# Shaping a minibinder for an RES domain protein

Our target is an RES domain-containing protein from Acidithiobacillus sulfuriphilus. The site we will look at is made largely of loops, with parts of helices and strands among them, and it mixes hydrophobic and charged side chains.

Here is the target: MAAGAAVRAGHAGAATPPAHRRRDTGGLGPVGAHPVRRLFLMPQTLWRLAPASHADTAFTGQGAERFGGRWNETGTAMVYLSETLSLAVLEIVVHLRVQDFRRDFVCFRVEVPDTLLPIPDPSWKAPEDWRAEPPVRATKELGTAWARAGASALLRVPSAVVPSECNVLLNPRHADFSRLRIHPPERFHLDNRLLPPARDRSHGDG

And here is our starting binder, 76 residues long: MDLYLPAMRIYMILDEITEEGDPEAVEKRLEGLVKILKRIVNDLENSEKHPDDLEDRIKQTKGIIEVIEEIREKRQ

Structure prediction before any mutation:
């Protein structure tokens, strides 16, 4: 294996080693296909999109701290990452209004050292209503407790948008935060075909 | 109206309001929004129903008011 030469390449998309499993209720989350030795030599890449106007605060956790999120209560800083760039796109798109597609976005690539990779816990089970909209207290309390305990810099959680896939919570106050490699933001264009097909009439809405 | 919104959408809505370019119109929209949000907080605090997330919804709404007031102060 030419692992030494490949170490500096950065590896996007190797999102499941170790395999992610999130529930006992069906029990079929993906199991990582990668040998343990191979997984610990290849850092995982995580992704975050943000409006360009807010790029400077994309990793402070201030937005989640002020407004809460699915996995954090107000008052707890949290950064939401995705295991794939395509999932990061979907996580943004589900919250966009039509006019928001005109905004400039940036994407961040985040490389994670092997020792910080979230380890799947096959006994872990999401709270009953974890996909609810609006988010329920149970998931907010889980992520908040994890962050306050300082257990790790990263925690893998299922995506409410694509439940067979995972997002990754980042605690920006954890001592290991500085060990992540957050690359500079790069412009990211949202393809207009992601807009809902709702404009068959020839008109301009206000 | 269910006021729960993800942080990114909240910031993009506020950006849209503040990018209007007419300072007086922006101030009026922000003031009006604060009045609506304060009414929502009052309704939530006096609700006879106590949904599981009531406290967090109140905190989120108050947080939005605080951000808007910070914006208004900086624009003075």
């Amino acid at each position: 294996m030419a692992a030494g030469a490949a170490v500096r390449a950065g590896h996007a998309g190797a999102a499941t080693p170790p395999a992610h499993r999130r529930r006992d209720t069906g029990g079929l989350g993906p199991v990582g296909a990668h040998p343990v030795r191979r997984l610990f030599l290849m850092p995982q890449t995580l992704w975050r999109l943000a409006p360009a106007s807010h790029a400077d605060t994309a990793f402070t956790g201030q937005g989640a701290e002020r407004f809460g999120g699915r996995w954090n209560e107000t008052g707890t800083a949290m950064v939401y990452l995705s295991e794939t760039l395509s999932l990061a796109v979907l996580e943004i798109v589900v919250h966009l209004r039509v006019q928001d597609f005109r905004r400039d976005f940036v994407c961040f690539r985040v490389e994670v050292p092997d020792t910080l990779l979230p380890i799947p816990d096959p006994s872990w089970k999401a709270p009953e209503d974890w996909r609810a909209e609006p988010p329920v207290r149970a998931t907010k309390e889980l992520g908040t407790a994890w962050a306050r305990a300082g257990a790790s810099a990263l925690l893998r959680v299922p995506s409410a948008v694509v439940p067979s896939e995972c997002n990754v919570l980042l605690n920006p106050r954890h001592a290991d935060f500085s060990r992540l490699r957050i690359h500079p933001p790069e412009r990211f264009h949202l393809d207009n075909r992601l807009l809902p097909p709702a404009r068959d009439r020839s008109h301009g809405d206000g | 109206m269910d006021l729960y919104l993800p942080a990114m959408r909240i910031y993009m809505i506020l950006d849209e309001i503040t990018e209007e370019g007419d300072p007086e119109a922006v101030e009026k929209r922000l003031e009006g929004l604060v009045k609506i949000l304060k009414r929502i907080v009052n309704d939530l605090e006096n609700s006879e129903k106590h949904p599981d997330d009531l406290e967090d919804r109140i905190k989120q709404t108050k947080g939005i008011i605080e951000v808007i007031e910070e914006i208004r102060e900086k624009r003075q």

Every structure and binding outcome we discuss comes from prediction, and none has been measured. Each variant is made from the running best and compared with it.

## Helices 1 and 3 around the target's F67

We begin with P6S+I10L+Y11E+K28L. The binder's P6 rests on the target's H95, I10 on F67, and Y11 on H54, G63 and F67, while K28 has no lasting contact. Relative to the running best, these changes weaken the predicted association, so we leave them behind. S6 gains a hydrogen bond to H95 and L10 still meets F67, but E11 keeps only H54. Losing the tyrosine's broad ring is a plausible cause, though it is not tested alone.

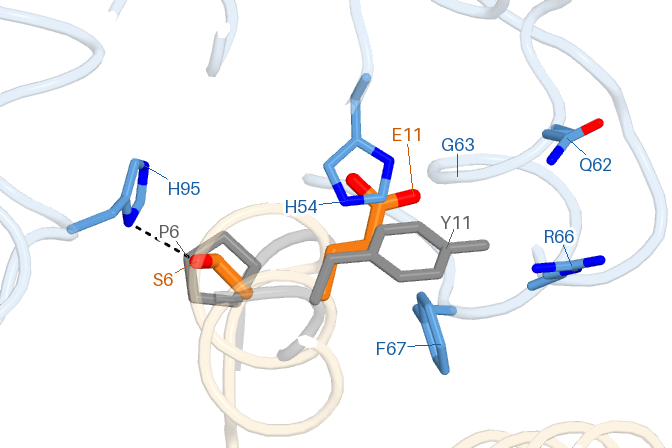
Y11E and P6S near the target's H54, G63, F67 and H95, with old side chains gray, new ones orange and target residues blue. In every panel, a dashed line is a polar contact in that particular model; the description keeps to bonds found in a majority of the models.

Now take G63A, in helix 3, where the binder's glycine only grazes the target's R66 and F67. This change is expected to improve binding, and we keep it. The new methyl group packs against F67. It probably fills a small gap, and alanine also favors a helix more than glycine does.

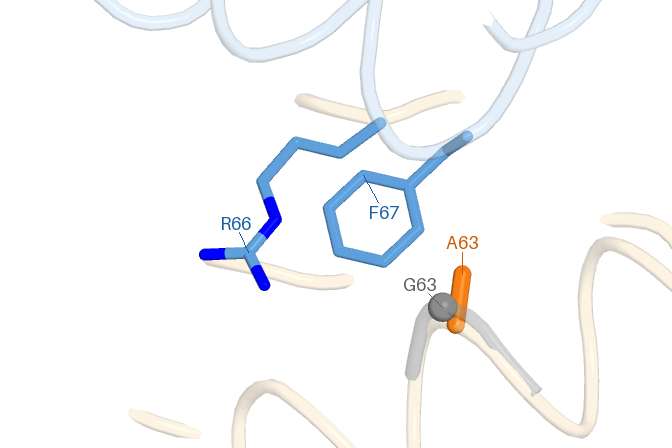
G63A beside the target's R66 and F67.

Next is A7S+E70Q. The binder's A7 lies against the target's G63 and F67, and E70 forms a salt bridge with R66. The binder bearing these changes is predicted to stick about as well as the running best, and we do not adopt it. It sits differently, however, with S7 hydrogen-bonded to the target's D114 and Q70 against P122. The tie therefore says little about whether the original site tolerates these changes.

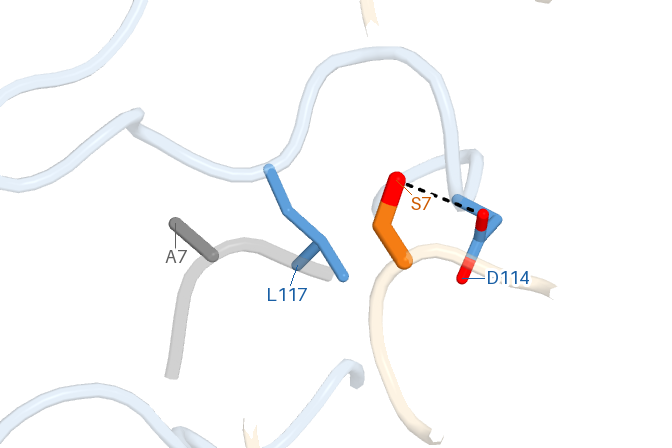
A7S with the target's D114 and L117, the old binder overlaid on the new pose.

In P6H+K59Y+E70Y, we replace the binder's proline on the target's H95, a lysine that brushes T74, and the glutamate paired with R66. The prediction is that this makes it bind far worse, and we drop it. No reliable placement emerges, so we have no new contacts to read. Added bulk or the missing salt bridge could be responsible.

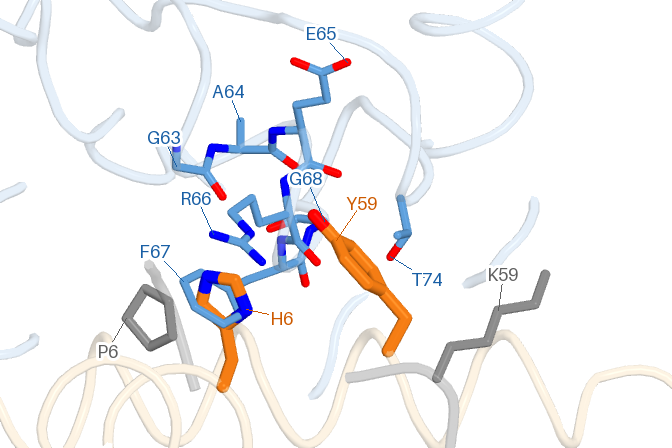
P6H and K59Y overlaid on the earlier pose, with target residues including R66, F67 and T74.

## The loop around the target's P134

D53Q+R57Q changes two helix 3 residues that each just reach the target's P134. Given these changes, the variant is expected to surpass the running best, and it takes its place. The binder's Q53 now hydrogen-bonds to the backbone of P134, Q57 stays marginal, and D52 packs against the target's R137. Neutral side chains may suit this proline-rich loop better than charged ones, but we cannot divide the credit.

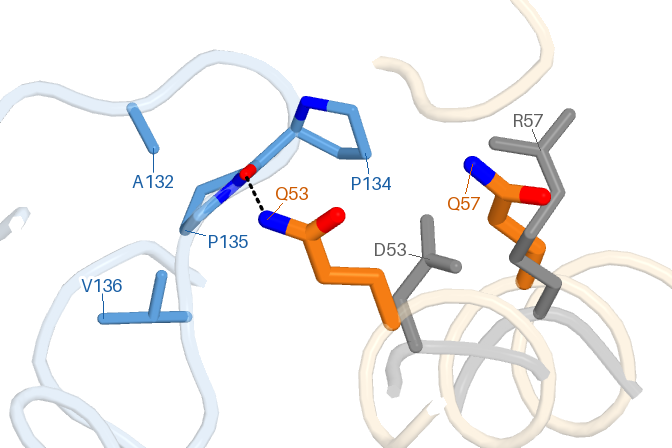
D53Q and R57Q beside the target's P134, P135 and V136.

Consider Y4I+R9M+D52S+E55D. The binder's Y4, in the opening loop, packs on the target's P134 and P135 and hydrogen-bonds to K140 and the F67 backbone. R9 lies against R97 and bonds to the H95 backbone, D52 touches R137, and E55 makes a salt bridge with R137. Versus the running best, this variant is predicted to bind far worse, and we set it aside. Its position on the target is uncertain. Isoleucine lacks tyrosine's ring and hydroxyl, and the acids facing R137 are removed or shortened, so several losses may add up.

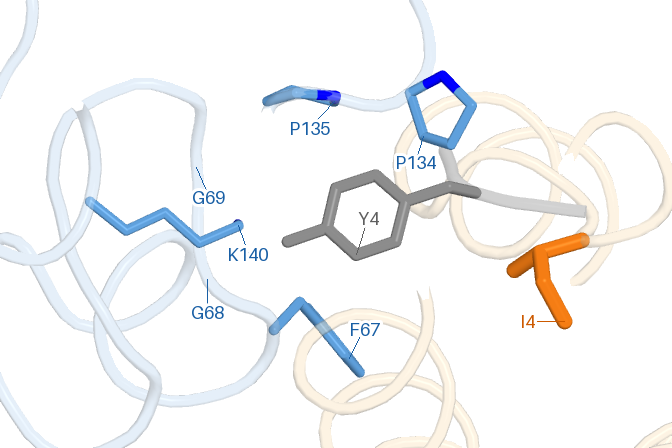
Y4I overlaid on the earlier pose, near the target's F67, P134, P135 and K140.

## Helix 1 along the target's P51 and H95

With M12Y+I13L+D15R we move along helix 1. The binder's M12 nestles among the target's P51, L96, D100, R103 and F105, I13 skims R97, and D15 hydrogen-bonds to S53 and H54. These changes greatly weaken the modelled association, and the running best stands. The variant finds no dependable pose. Tyrosine may be too bulky for the methionine's space, and arginine cannot accept hydrogen bonds as aspartate does.

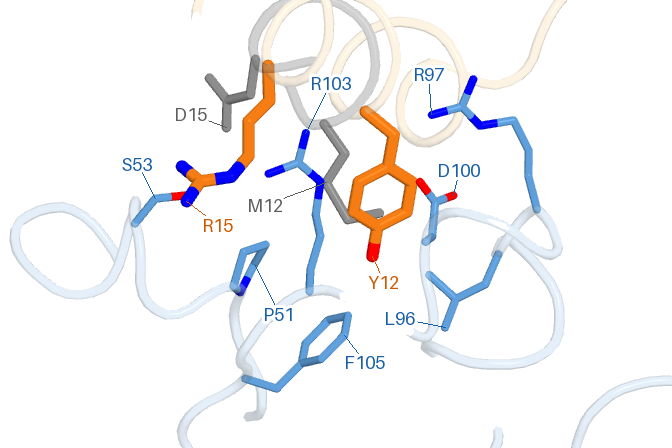
M12Y and D15R overlaid on the earlier pose, near the target's P51, S53, L96, R103 and F105.

R9V+Y11G+E70I replaces the binder's arginine beside the target's H95 and R97, the tyrosine on H54, G63 and F67, and the glutamate paired with R66. It is expected to weaken binding sharply, so we discard it. Again the placement is unreliable. Glycine removes the whole ring at position 11 and may loosen the helix, although either other change could contribute.

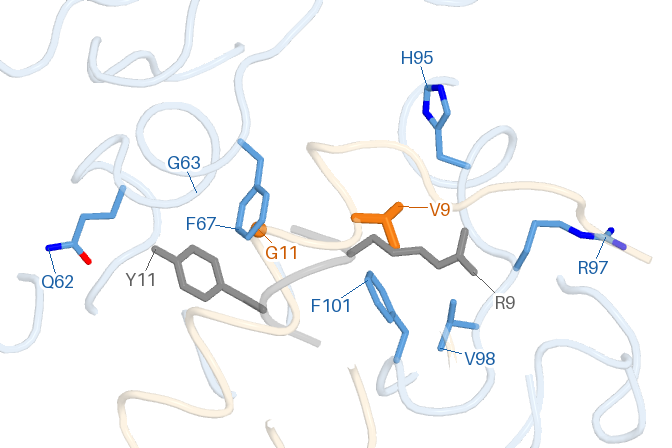
R9V and Y11G with the target's G63, F67, H95 and R97.

Then comes R9Q+M12L+V67Y. The binder's R9 bonds to the target's H95 backbone but lies close to the like-charged R97. M12 occupies the patch by P51, and V67, in helix 3, touches the target's F67. The binder bearing these changes is predicted to stick better than the running best, and we carry them forward. Q9 touches its surroundings only lightly, L12 keeps P51, D100 and R103, and Y67 covers both R66 and F67. Relief of charge repulsion and broader aromatic packing could both help. Yet the earlier variants lacking R9 fared badly, so removing that charge is no guarantee.

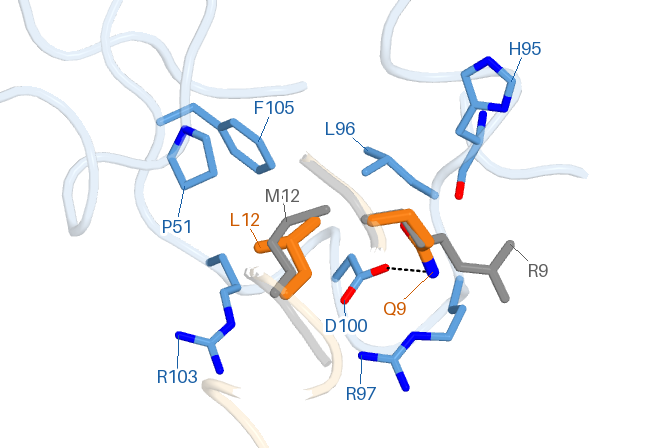
M12L and R9Q among the target's P51, H95, L96, R97, D100 and R103.

Look now at M8W+Y11K+D15A+E55R. The binder's M8 packs on the target's P51 and I92, Y11 on H54, G63 and F67, D15 bonds to S53 and H54, and E55 pairs with R137. These changes make it a far poorer binder in the prediction, and we keep none. With no trustworthy pose, we can only infer why. Tryptophan may crowd its space, the tyrosine ring and aspartate bonds are gone, and R55 would face another arginine.

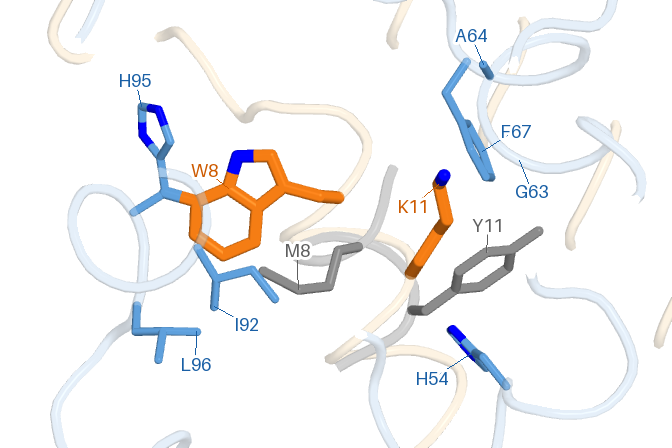
Y11K and M8W near the target's H54, G63, F67 and I92.

## The opening loop and helix 3

In Y4R+I13A+E55N+I64W, the binder's Y4 starts out linking the target's F67, P134, P135 and K140. I13 skims R97, E55 pairs with R137, and I64 packs on F67. Given these changes, the variant is expected to fall far short of the running best, and we pass it over. R4 retains only P134, A13 stays marginal, N55 loses R137, and W64 hardly reaches F67 despite its size. The combined loss of packing and charge pairing probably explains the fall.

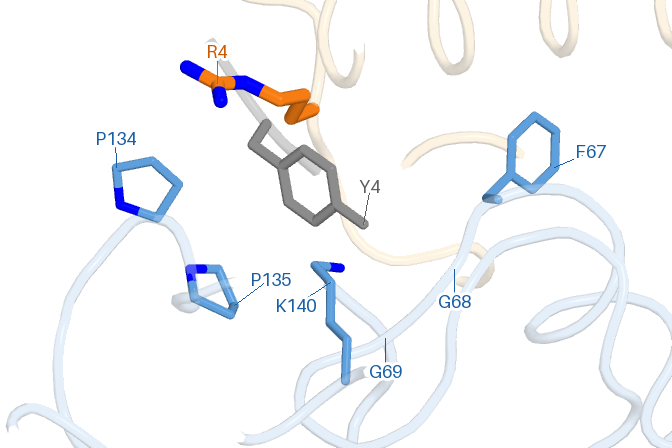
Y4R with the target's F67, P134, P135 and K140.

Q53L is a single change to a binder residue that now only grazes the target's P134. Versus the running best, it is predicted to bind about equally well, and we stay with glutamine. Leucine lightly touches P134 and P135. Evidently the glutamine's earlier hydrogen bond is not essential here.

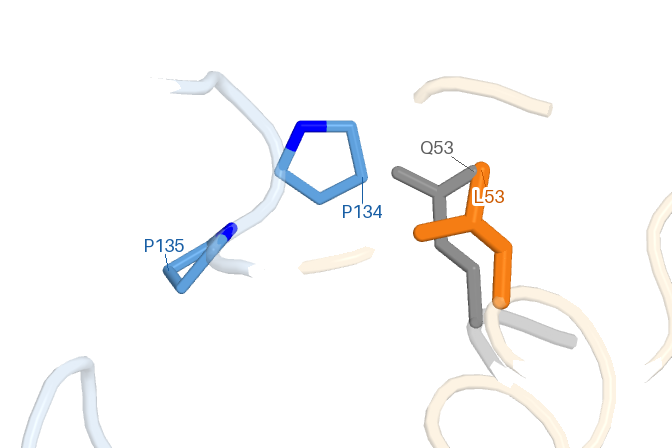
Q53L beside the target's P134 and P135.

Next we try P6S alone, replacing the binder's proline against the target's H95. It leaves the predicted association essentially unaltered, and we do not take it up. S6 has no persistent contact, while the binder's Q9 now packs on H95, perhaps compensating. This suggests that our first variant suffered from its other changes.

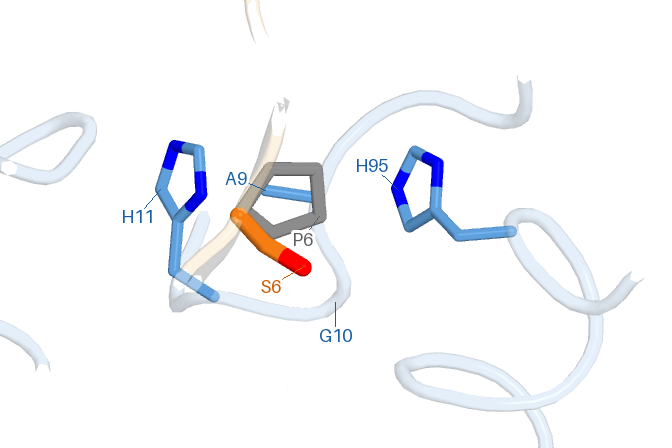
P6S with the target's H95, A9, G10 and H11.

M1Y+E19R+D56N+A63E spans the binder. Its M1 has no regular partner, E19 pairs with the target's R103, D56 pairs with R137 and touches K140, and A63 packs on R66 and F67. The combination is expected to weaken binding greatly, and we reject it. No convincing pose appears. Likely problems include losing acids that face arginines and forcing a long, charged side chain into the alanine's small space.

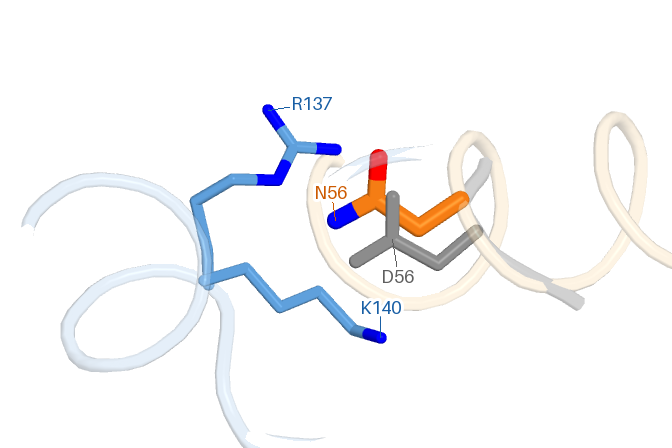
D56N overlaid on the earlier pose, beside the target's R137 and K140.

## The target's I92 and F67 patches

Now consider P6S+M8D+K28L+H50K. The binder's P6 touches the target's H95, M8 packs on P51 and I92, and neither K28 nor H50 has a steady partner. This binder is predicted to stick better, and it becomes the running best. The pose shifts. D8 keeps P51 and I92 and adds a salt bridge to the target's R48, while S6, L28 and K50 make no lasting contact. The binder's L5 gains H95, Y4 gains G69 and Q9 bonds to the E91 backbone, though D15 loses H54. The salt bridge is an appealing explanation, but M8D is never tested alone.

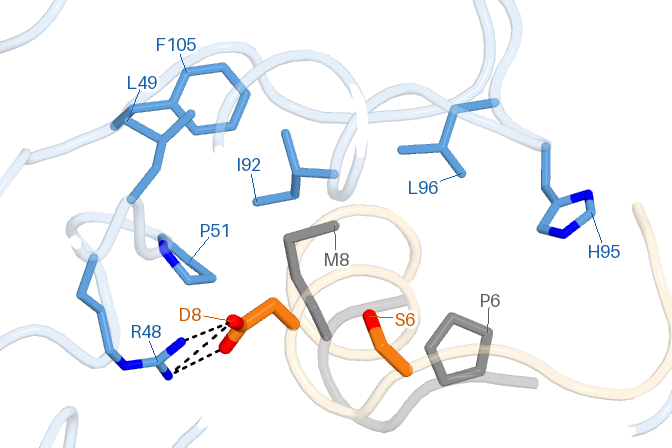
M8D and P6S near the target's R48, P51, I92 and H95.

In Q57Y+Y67F, the binder's Q57 starts just within reach of the target's P134, while Y67 packs on R66 and F67 and hydrogen-bonds to H54. These changes are predicted to make it bind far worse, so we keep neither. Y57 packs on P134, and the new phenylalanine retains its packing but loses the bond to H54. The pose shifts, and the binder's Y4 gives up the target's G69, P135 and K140 while gaining E133. Either the missing hydroxyl or the new bulk could drive that rearrangement.

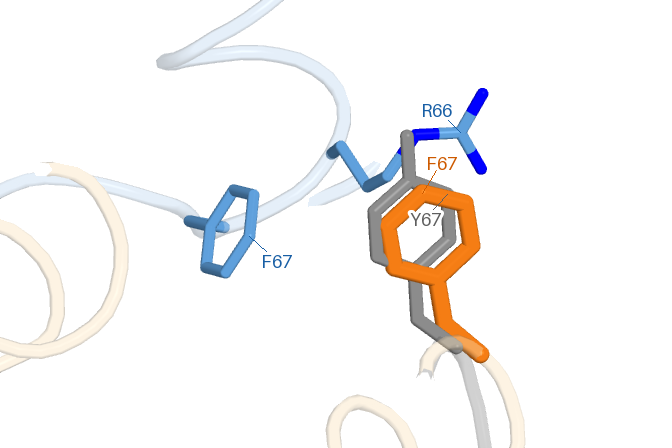
Y67F beside the target's R66 and F67, the old binder overlaid on the new pose.

## What this target wants

The best design overall carries P6S+M8D+Q9 in its opening stretch, written in full against the start as P6S+M8D+R9Q+M12L+K28L+H50K+D53Q+R57Q+G63A+V67Y. It is predicted to bind far better than the starting binder, with a confidently modelled interface.

Here is its sequence: MDLYLSADQIYLILDEITEEGDPEAVELRLEGLVKILKRIVNDLENSEKKPDQLEDQIKQTKAIIEYIEEIREKRQ

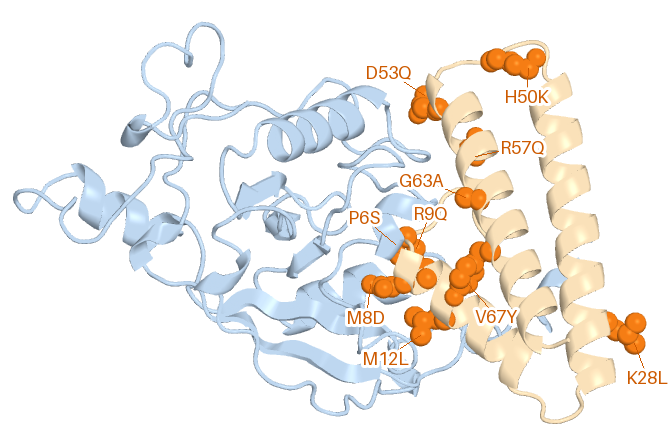
The final complex, with the target pale blue, the binder pale orange and side chains that differ from the start as orange spheres.

The predictions favor surrounding the target's F67 with the binder's A7, I10, Y11, A63, I64 and Y67. Alanine at 63 is the one gain isolated by a single change, so the remaining preferences are less certain. They include tyrosine at binder position 4, between the target's P134, P135 and K140, and tyrosine at 67, whose hydroxyl reaches H54. At binder position 12, leucine suits the target's P51, I92, F101 and F105, and at 9, glutamine bonds to the backbone around E91 to V94.

They also favor acids facing the target's arginines: the binder's D8 at R48, D52, E55 and D56 at R137, and E70 at R66. The binder's D15 supplies a hydrogen bond to the target's S53, while positions 6 and 53 allow some choice.

What should we avoid? Every variant replacing the binder's Y4, Y11, D15 or E55 is predicted to bind worse, always with other changes alongside. The same caution applies to large aromatics at binder positions 8, 12, 57 and 64, and to putting positive charge where an acid meets a target arginine.